The target is a DUF4893 domain-containing protein from Alphaproteobacteria, and the binder is a 73-residue minibinder.

Target sequence: MRRPAALAAALFLFAAPALADEAPANGWQAQVTAHDRDRLERYEDAVTKGMMESRVAGEEHGTYNELVSIMEGETVAADPERLKGDWNCRTIKAGGPFAGFVVYGWFRCEVVERDGRLFFEKRTGSQRQSGFLYERDEKSWVLLAAPNEGHSGPIRAYSGPEGGVTDPQMIDQPAIVSLLEDGRARAVFPWPELESTFNVLEMTRRK

Starting binder sequence: MVPVLVYRAEPNGDGTFTFTLIALVLIDVDDDDDDDDPDERRQRIKDIVRDLLGIDPDDPGIVIRILDPNDDY

The predicted pose of the binder on its target:
């Protein structure tokens, strides 16, 4: 005599909704490498650290307030029509033991539409970079860029989720891009690995 | 004076690198060459790194970063 315990084996055939992550709304999570996802996730830490590390050198340079103006500027809605077009751009490298604070000259940058998506190019200078922009949230994009070095050489594509960098001179350059209320834009590159704690590309409209 | 950072790059096997700073030097770069090509300027700095430090600047495991604000960045 044995009454089977009513051990209903709960079939978990319908647990799939709890396992489904929502697809990324902007698509950048599908394209980014694991390394660059980590750098982008630590964006606020890079900015906090780099602003602290660069203050003394930036004050000695006399332009730390320009970095503050860029980084503390109020961001506005990430309107792709307002990001498109020609820009003057310059790099500021902030933090790290040697960079401390380095302000570069002005060069030309452009945001175009390519394949139904915004595409960023820094077209002049010895160090060029380019890549696609992806919506991140209401006020920002992710830039997944690859560098080019020197005056010549092919434009290198971002390495992508299954790719890797084989040339340590040519590390991918992920950034967070924003429009500022005053009409500027900025691209902030967290943890660029070698020279600084973060870099910012200040972008102003061409007149 | 231009700061120059020299790293050894070791691949991690996953498309990333571990960078180790092995030298940090200030190089006095002659500014009176009116027709400086950025590539020639970079090569001169690499030659100085080779002569000063005994490091092969063309070694694929060596990464040189030149922090010259007057570069044509």
């Amino acid at each position: 005599m044995r009454r089977p315990a009513a051990l209903a084996a709960a079939l978990f055939l319908f647990a799939a909704p709890a396992l489904a992550d929502e697809a990324p709304a902007n698509g950048w999570q599908a394209q980014v490498t694991a390394h660059d996802r980590d750098r982008l996730e630590r964006y606020e830490d890079a900015v906090t650290k780099g602003m602290m590390e660069s203050r003394v050198a930036g004050e000695e340079h006399g332009t730390y307030n320009e970095l503050v103006s860029i980084m503390e500027g109020e961001t506005v809605a990430a309107d792709p029509e307002r990001l498109k077009g020609d820009w003057n751009c310059r790099t500021i490298k902030a933090g790290g033991p040697f960079a401390g604070f380095v302000v570069y000259g002005w060069f030309r940058c452009e945001v175009v539409e390519r394949d139904g998506r915004l595409f960023f190019e820094k077209r002049t200078g010895s160090q060029r970079q380019s890549g696609f922009l992806y919506e991140r949230d209401e006020k920002s994009w992710v830039l997944l860029a690859a560098p080019n070095e020197g005056h010549s050489g092919p434009i290198r594509a971002y390495s992508g989720p299954e790719g890797g960098v084989t040339d340590p001179q040519m590390i991918d350059q992920p950034a967070i891009v924003s429009l500022l209320e005053d009409g500027r834009a900025r691209a902030v590159f967290p943890w660029p690995e070698l020279e600084s704690t973060f870099n910012v590309l200040e972008m102003t409209r061409r007149k | 004076m231009v700061p120059v950072l020299v790293y050894r790059a070791e691949p991690n096997g996953d498309g990333t690198f571990t960078f180790t700073l092995i030298a940090l030097v200030l190089i006095d770069v002659d500014d009176d060459d009116d027709d400086d090509d950025p590539d020639e300027r970079r090569q001169r700095i690499k030659d100085i790194v080779r002569d000063l430090l005994g490091i092969d600047p063309d070694d694929p495991g060596i990464v040189i970063r030149i922090l010259d604000p007057n570069d044509d960045y």

The site on the target is built largely from loops. One patch joins V165 to Q169 and I171 with E193, L194 and E195. The binder's three strands lie against it and extend to target F98 and A99, while the binder's C-terminal tail reaches a region around target F107, K122, S126 and Q127. All structures here are models, and every effect on binding is computed from them rather than measured.

Step 1 is R42Y+I64N, and what it produces is weaker predicted binding. Binder R42, in the helix, grazes target S126, and I64, in the third strand, grazes target Q169. Neither replacement keeps a steady contact. Such faint contacts explain little, so the cost may lie within the binder, where asparagine is a poorer strand former than isoleucine.

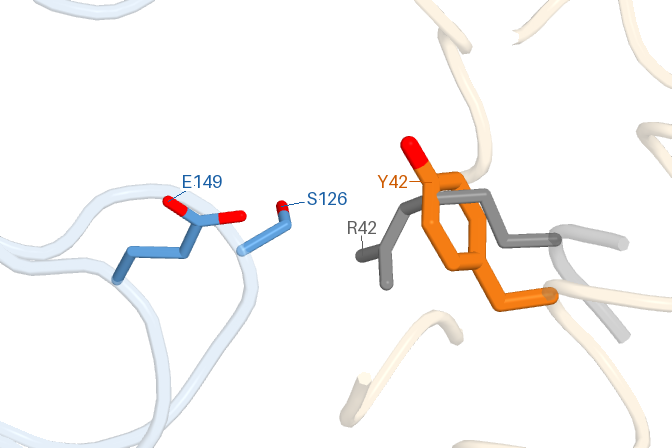
R42Y near target S126 and E149, with the old side chain in gray, the new one in orange and target residues in blue. Each close-up shows one of several predicted models, with close polar atoms joined by dashes; some don't hold up in repeat predictions, and the text doesn't count them.

With F19I+D72N applied in step 2, binding is predicted to be much reduced. Binder F19, in the second strand, normally rests against target P168, I171, E193 and L194, while D72, in the tail, touches F107 and hydrogen bonds to the S126 backbone. The variant loses an aromatic ring and a negative charge together. It cannot be placed reliably on the target, and the two effects cannot be separated.

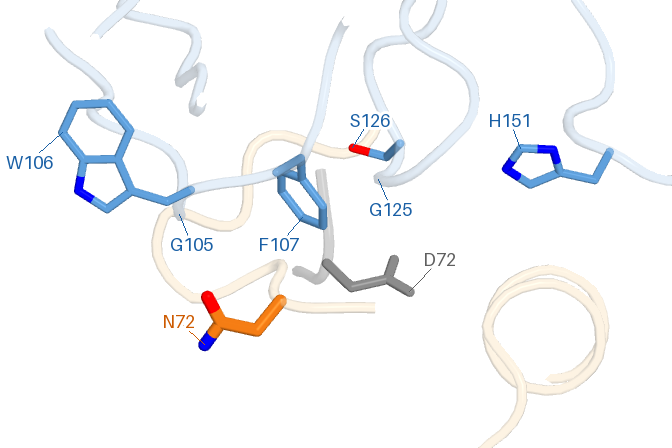
D72N with target residues including F107, G125 and S126.

If the binder takes on F17I in step 3, its engagement with the target is expected to be impaired. Binder F17, in the second strand, lies along the target loop from V165 to P168. Isoleucine keeps V165 and P168 but misses T166 and D167, which suggests that a broad ring covers this loop better than a short, branched side chain.

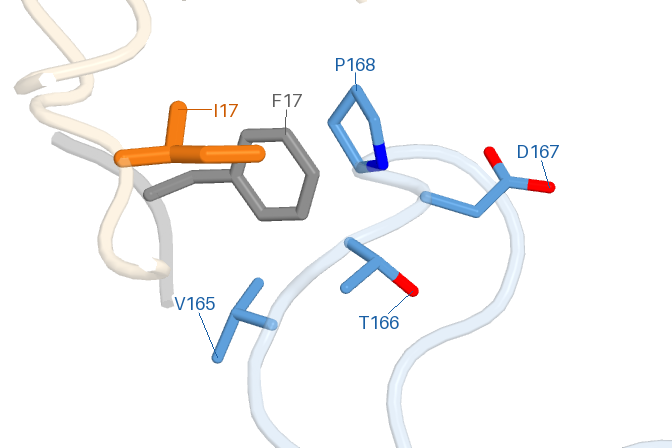
F17I beside target V165, T166, D167 and P168.

Where I62M is made in step 4, the binder's predicted affinity climbs. In the third strand, I62 has a backbone hydrogen bond to target Q169, whereas methionine only brushes that residue, so the local contacts do not explain the gain. Elsewhere, binder F17 now reaches target I171, and binder Y7 shifts its hydrogen bond from the backbone of L194 to that of E195. A small reseating of the strands may be responsible. The variant becomes the running best, and I62M is carried forward.

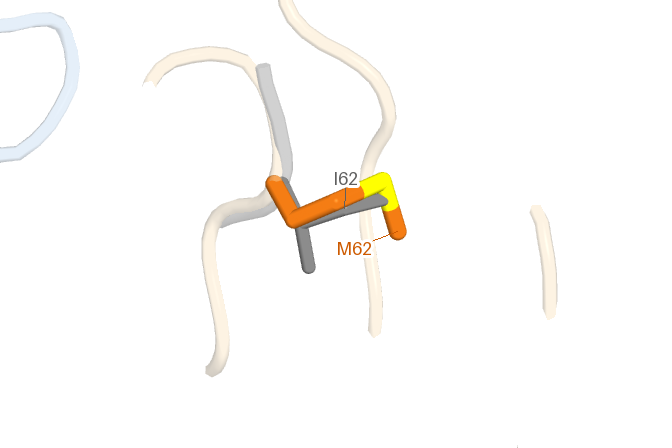
I62M, with no target residue near enough to be drawn.

In step 5, the L67F variant is predicted to bind much less strongly than the running best. Binder L67, just past the third strand, touches target A99 and E195. Phenylalanine keeps both and adds K93 and V102, but binder F17 loses target I171 and binder L24 loses F98. The bulkier ring may gain its contacts by pushing the strands out of place.

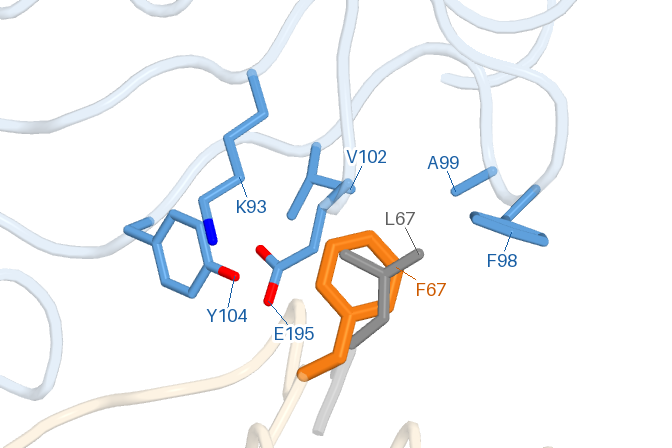
L67F among target K93, A99, V102 and E195.

What L21A+R65W produces in step 6 is far weaker predicted binding. Position 21, in the second strand, touches target F98 as either leucine or alanine. Binder R65, in the third strand, lies against target L194 and forms a salt bridge with E195, though it sits near the like-charged K93. Tryptophan keeps the packing and hydrogen bonds to E195, but cannot pair with its charge. That loss is a plausible cause, as is the smaller side chain at 21.

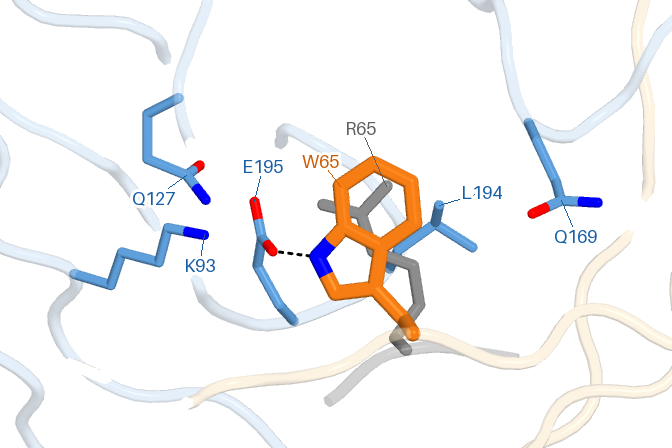
R65W with target K93, L194 and E195.

With F17Y applied in step 7, modelled binding is reduced. Tyrosine keeps target V165 and P168 and hydrogen bonds to the T166 backbone, but gives up packing against T166, D167 and I171. Accommodating the hydroxyl probably moves the ring, so aromatic character alone appears insufficient here.

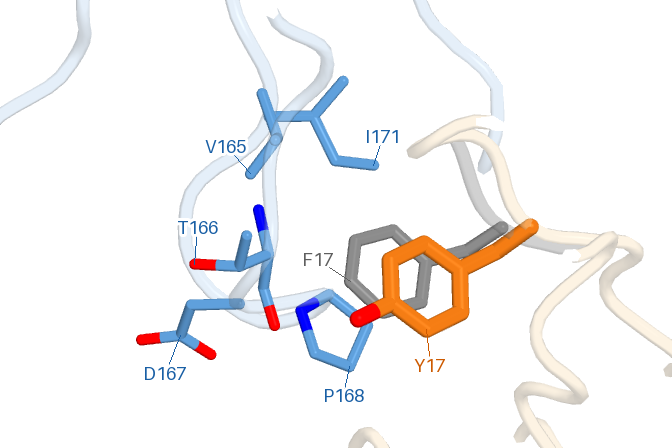
F17Y beside target V165 to P168 and I171.

If the binder takes on L24V+D39Y in step 8, its engagement is expected to be enhanced. Valine, in the second strand, retains the contact with target F98. Binder D39, in the helix, touches target G150 and hydrogen bonds to H151, whereas tyrosine finds no lasting partner. The new contacts lie elsewhere: binder V63 meets target L194, and the backbone of binder D71 hydrogen bonds to S126 and Q127. Releasing the helix may let the tail settle, but neither change is tested alone. Both are carried forward in the new running best.

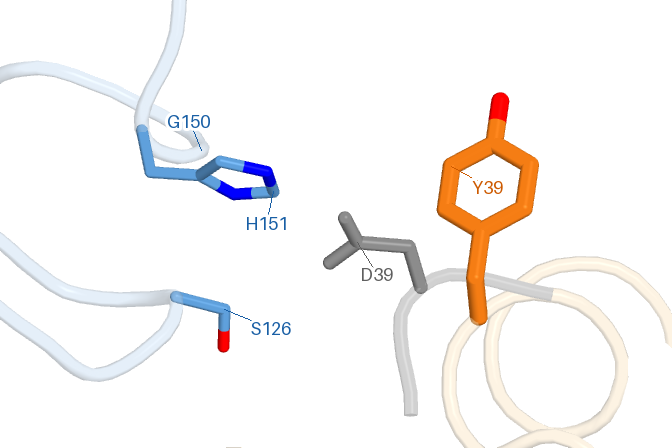
D39Y near target S126, G150 and H151.

Where Y73H is made in step 9, predicted affinity slips. In the running best, the binder's terminal Y73 rests against target S126 and hydrogen bonds to it through its backbone. Histidine instead touches T91, K93, Y104 and Q127, and hydrogen bonds to K122 and Q127. Meanwhile binder D71 loses its bond to S126, and binder P69 leaves target V102. The rearranged tail apparently gives up more than it gains.

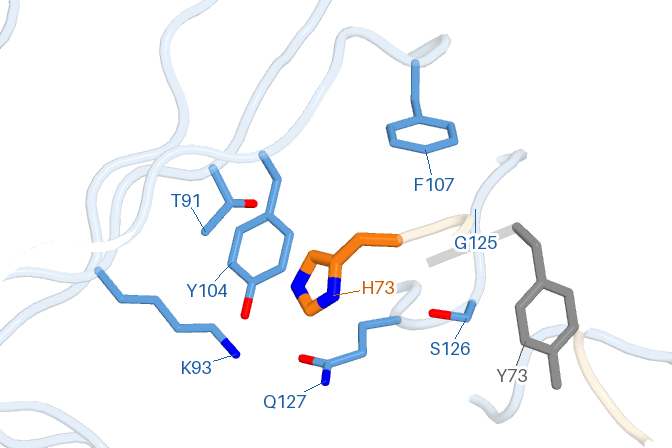
Y73H with target T91, K93, Y104 and Q127, the old binder laid onto the new pose.

In step 10, the A9L variant is computed to bind far less strongly than the running best. Binder A9, in the first strand, sets its methyl group against target P168. Leucine touches V165 instead, while binder F17 loses T166 and binder L5 and Y7 lose E195. There is probably too little room here for a large side chain.

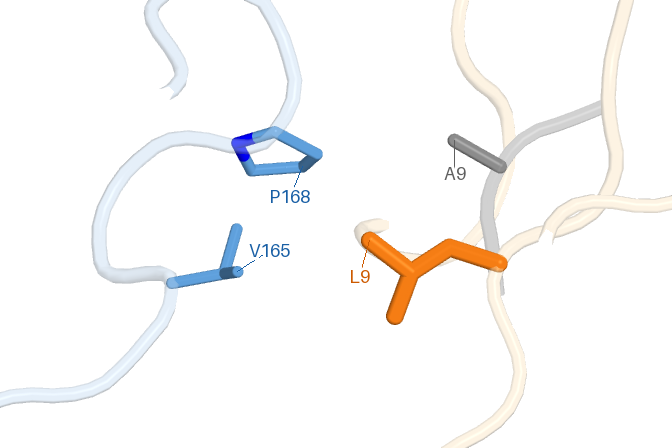
A9L beside target V165 and P168.

What Y73D produces in step 11 is weaker predicted binding. Aspartate only skims target T124 and G125, and the backbone bonds from binder D71 to S126 and Q127 disappear. A short, charged side chain seems unable to hold the tail as tyrosine does.

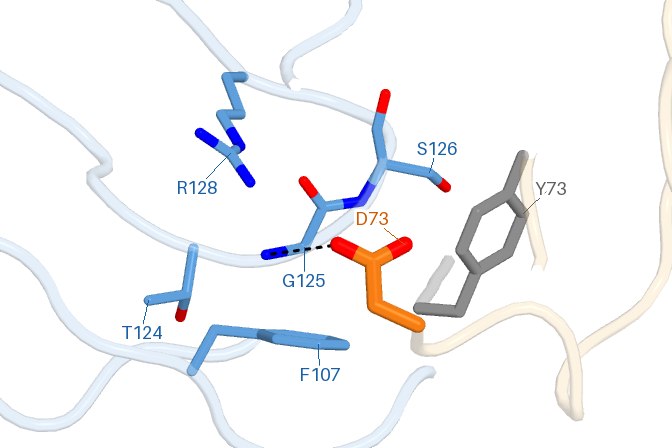
Y73D near target T124, G125 and S126.

With R65K+D72V applied in step 12, computed binding is much reduced. Lysine keeps the positive charge and the contact with target L194, yet loses the salt bridge to E195. In the running best, binder D72 lies against target Y104, F107 and Q127, forms a salt bridge with K122, and hydrogen bonds to the backbone of S126 and Q127. Valine has no polar side chain to offer and merely grazes F107 and G125. Either broken charge pair could account for the decline.

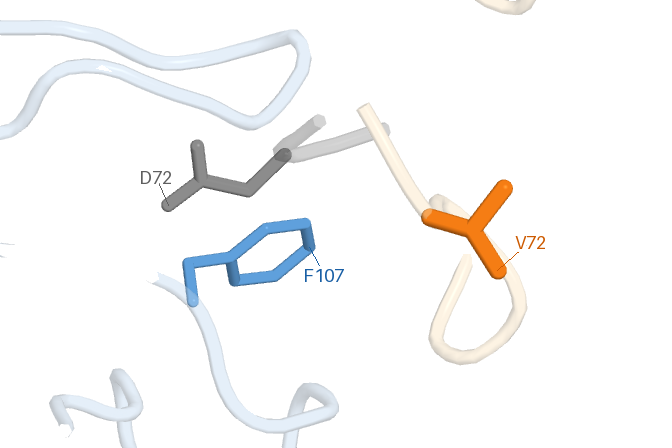
D72V beside target F107, the old binder laid onto the new pose.

If the binder takes on F19Y in step 13, its engagement is expected to be preserved. The ring still meets target P168, E193 and L194. It loses I171 but gains a hydrogen bond to the P168 backbone, apparently an even exchange. The running best keeps F19.

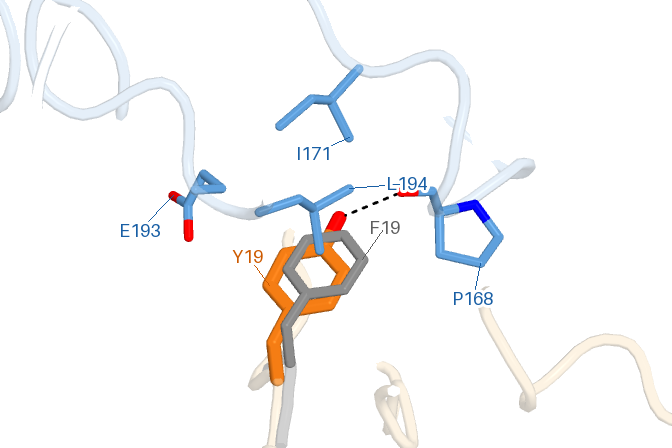
F19Y among target P168, I171, E193 and L194.

Where F19M is made in step 14, predicted affinity falls steeply. Methionine keeps target P168 and L194 but reaches neither I171 nor E193, and binder F17 also loses I171. Since tyrosine is tolerated, the position seems to need the breadth of a ring, which a flexible hydrophobic chain cannot supply.

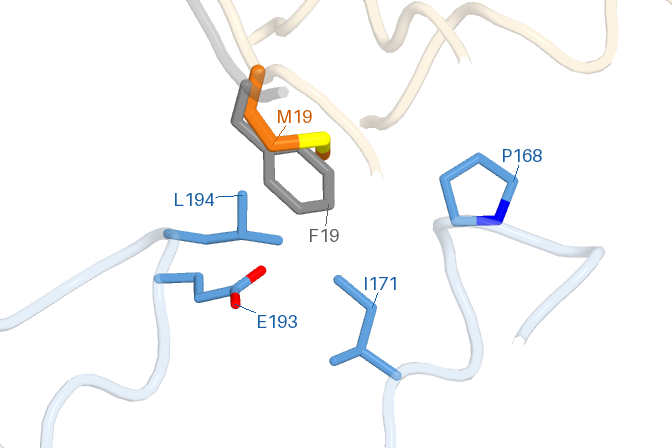
F19M among target P168, I171, E193 and L194.

In step 15, the Y73L variant is predicted to bind less strongly than the running best. Leucine leaves target S126 for T91, Y104 and Q127, with a backbone hydrogen bond to K122. As with histidine and aspartate, the bond from binder D71 to S126 is lost, suggesting that tyrosine matters for how it positions the whole tail.

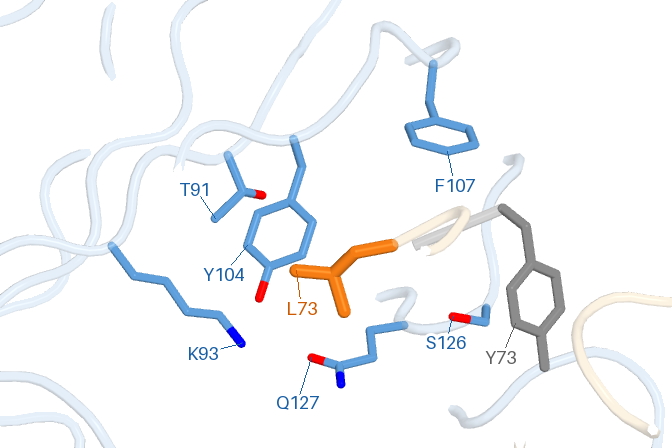
Y73L with target T91, Y104 and Q127, the old binder laid onto the new pose.

What F17L+Y73M produces in step 16 is far weaker predicted binding. Leucine keeps target T166 and P168 and gains a backbone hydrogen bond to H35, but loses V165, D167 and I171. Methionine moves from target S126 toward K93, Y104, K122 and Q127. Other single replacements at each position are unfavorable, so both changes may contribute.

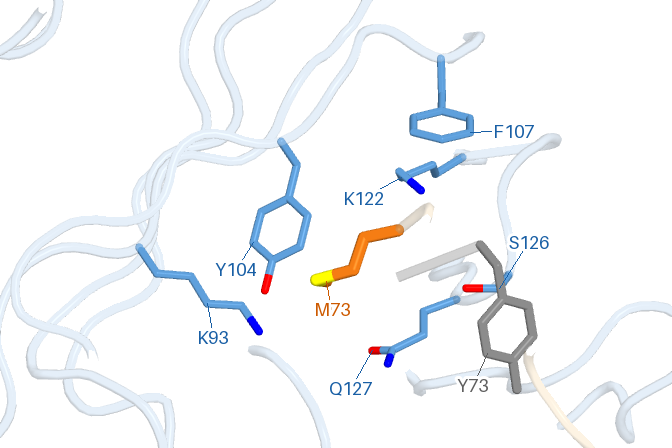
Y73M with target K93, Y104, K122 and Q127, the old binder laid onto the new pose.

With R42S+I64Q applied in step 17, binding is predicted to be much reduced. Binder R42 now hydrogen bonds to target S126, and the much shorter serine loses that link. Glutamine drops the faint contact of I64 with target Q169, and its neighbor V63 loses L194. As in step 1, the two positions change together, so their shares remain unknown.

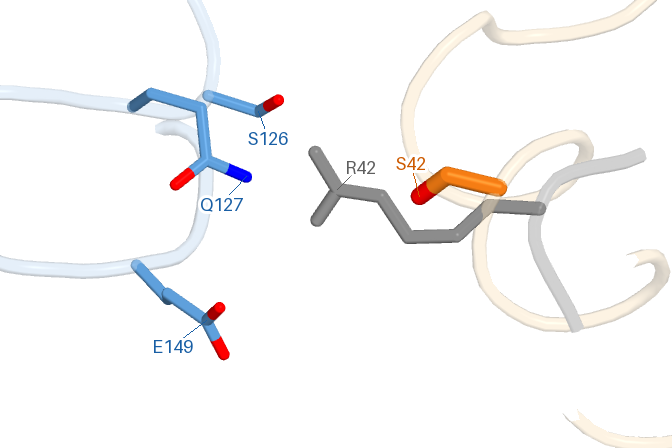
R42S near target S126, Q127 and E149.

The best design overall comes from step 8 and carries L24V+D39Y+I62M. It is predicted to bind far better than the start, and its interface is modelled with confidence.

Final binder sequence: MVPVLVYRAEPNGDGTFTFTLIAVVLIDVDDDDDDDDPYERRQRIKDIVRDLLGIDPDDPGMVIRILDPNDDY

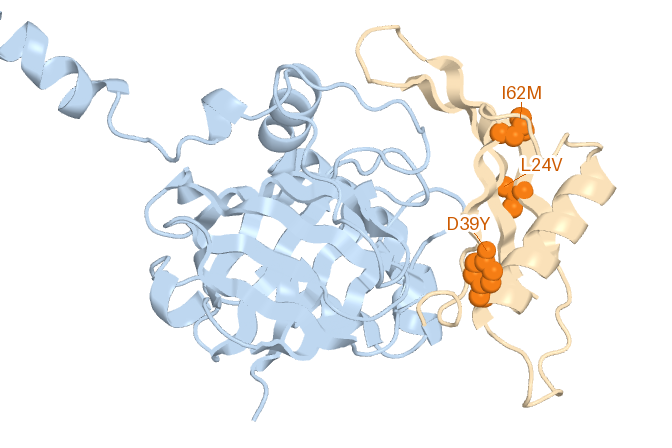
The final complex, with the target in pale blue, the binder in pale orange and side chains that differ from the start as orange spheres.

Against this target, the predictions favor aromatic cover for the patch around P168, I171 and L194: phenylalanine at binder position 17, and phenylalanine or tyrosine at 19. Beside them, they favor a small alanine at 9 and leucine over a bulkier ring at 67. Tyrosine at 73 appears best at seating the tail against target S126. Arginine at 65 pairs with target E195, aspartate at 72 pairs with K122, and arginine at 42 bonds to S126. These three and I64 look worth keeping, although each is tested only in paired changes.

The predictions also favor methionine at 62, and valine at 24 together with tyrosine at 39, all of which seem to act indirectly. They disfavor removing the rings at 17, 19 or 73, crowding positions 9 and 67, and adding local contacts at the expense of the fit across the rest of the site.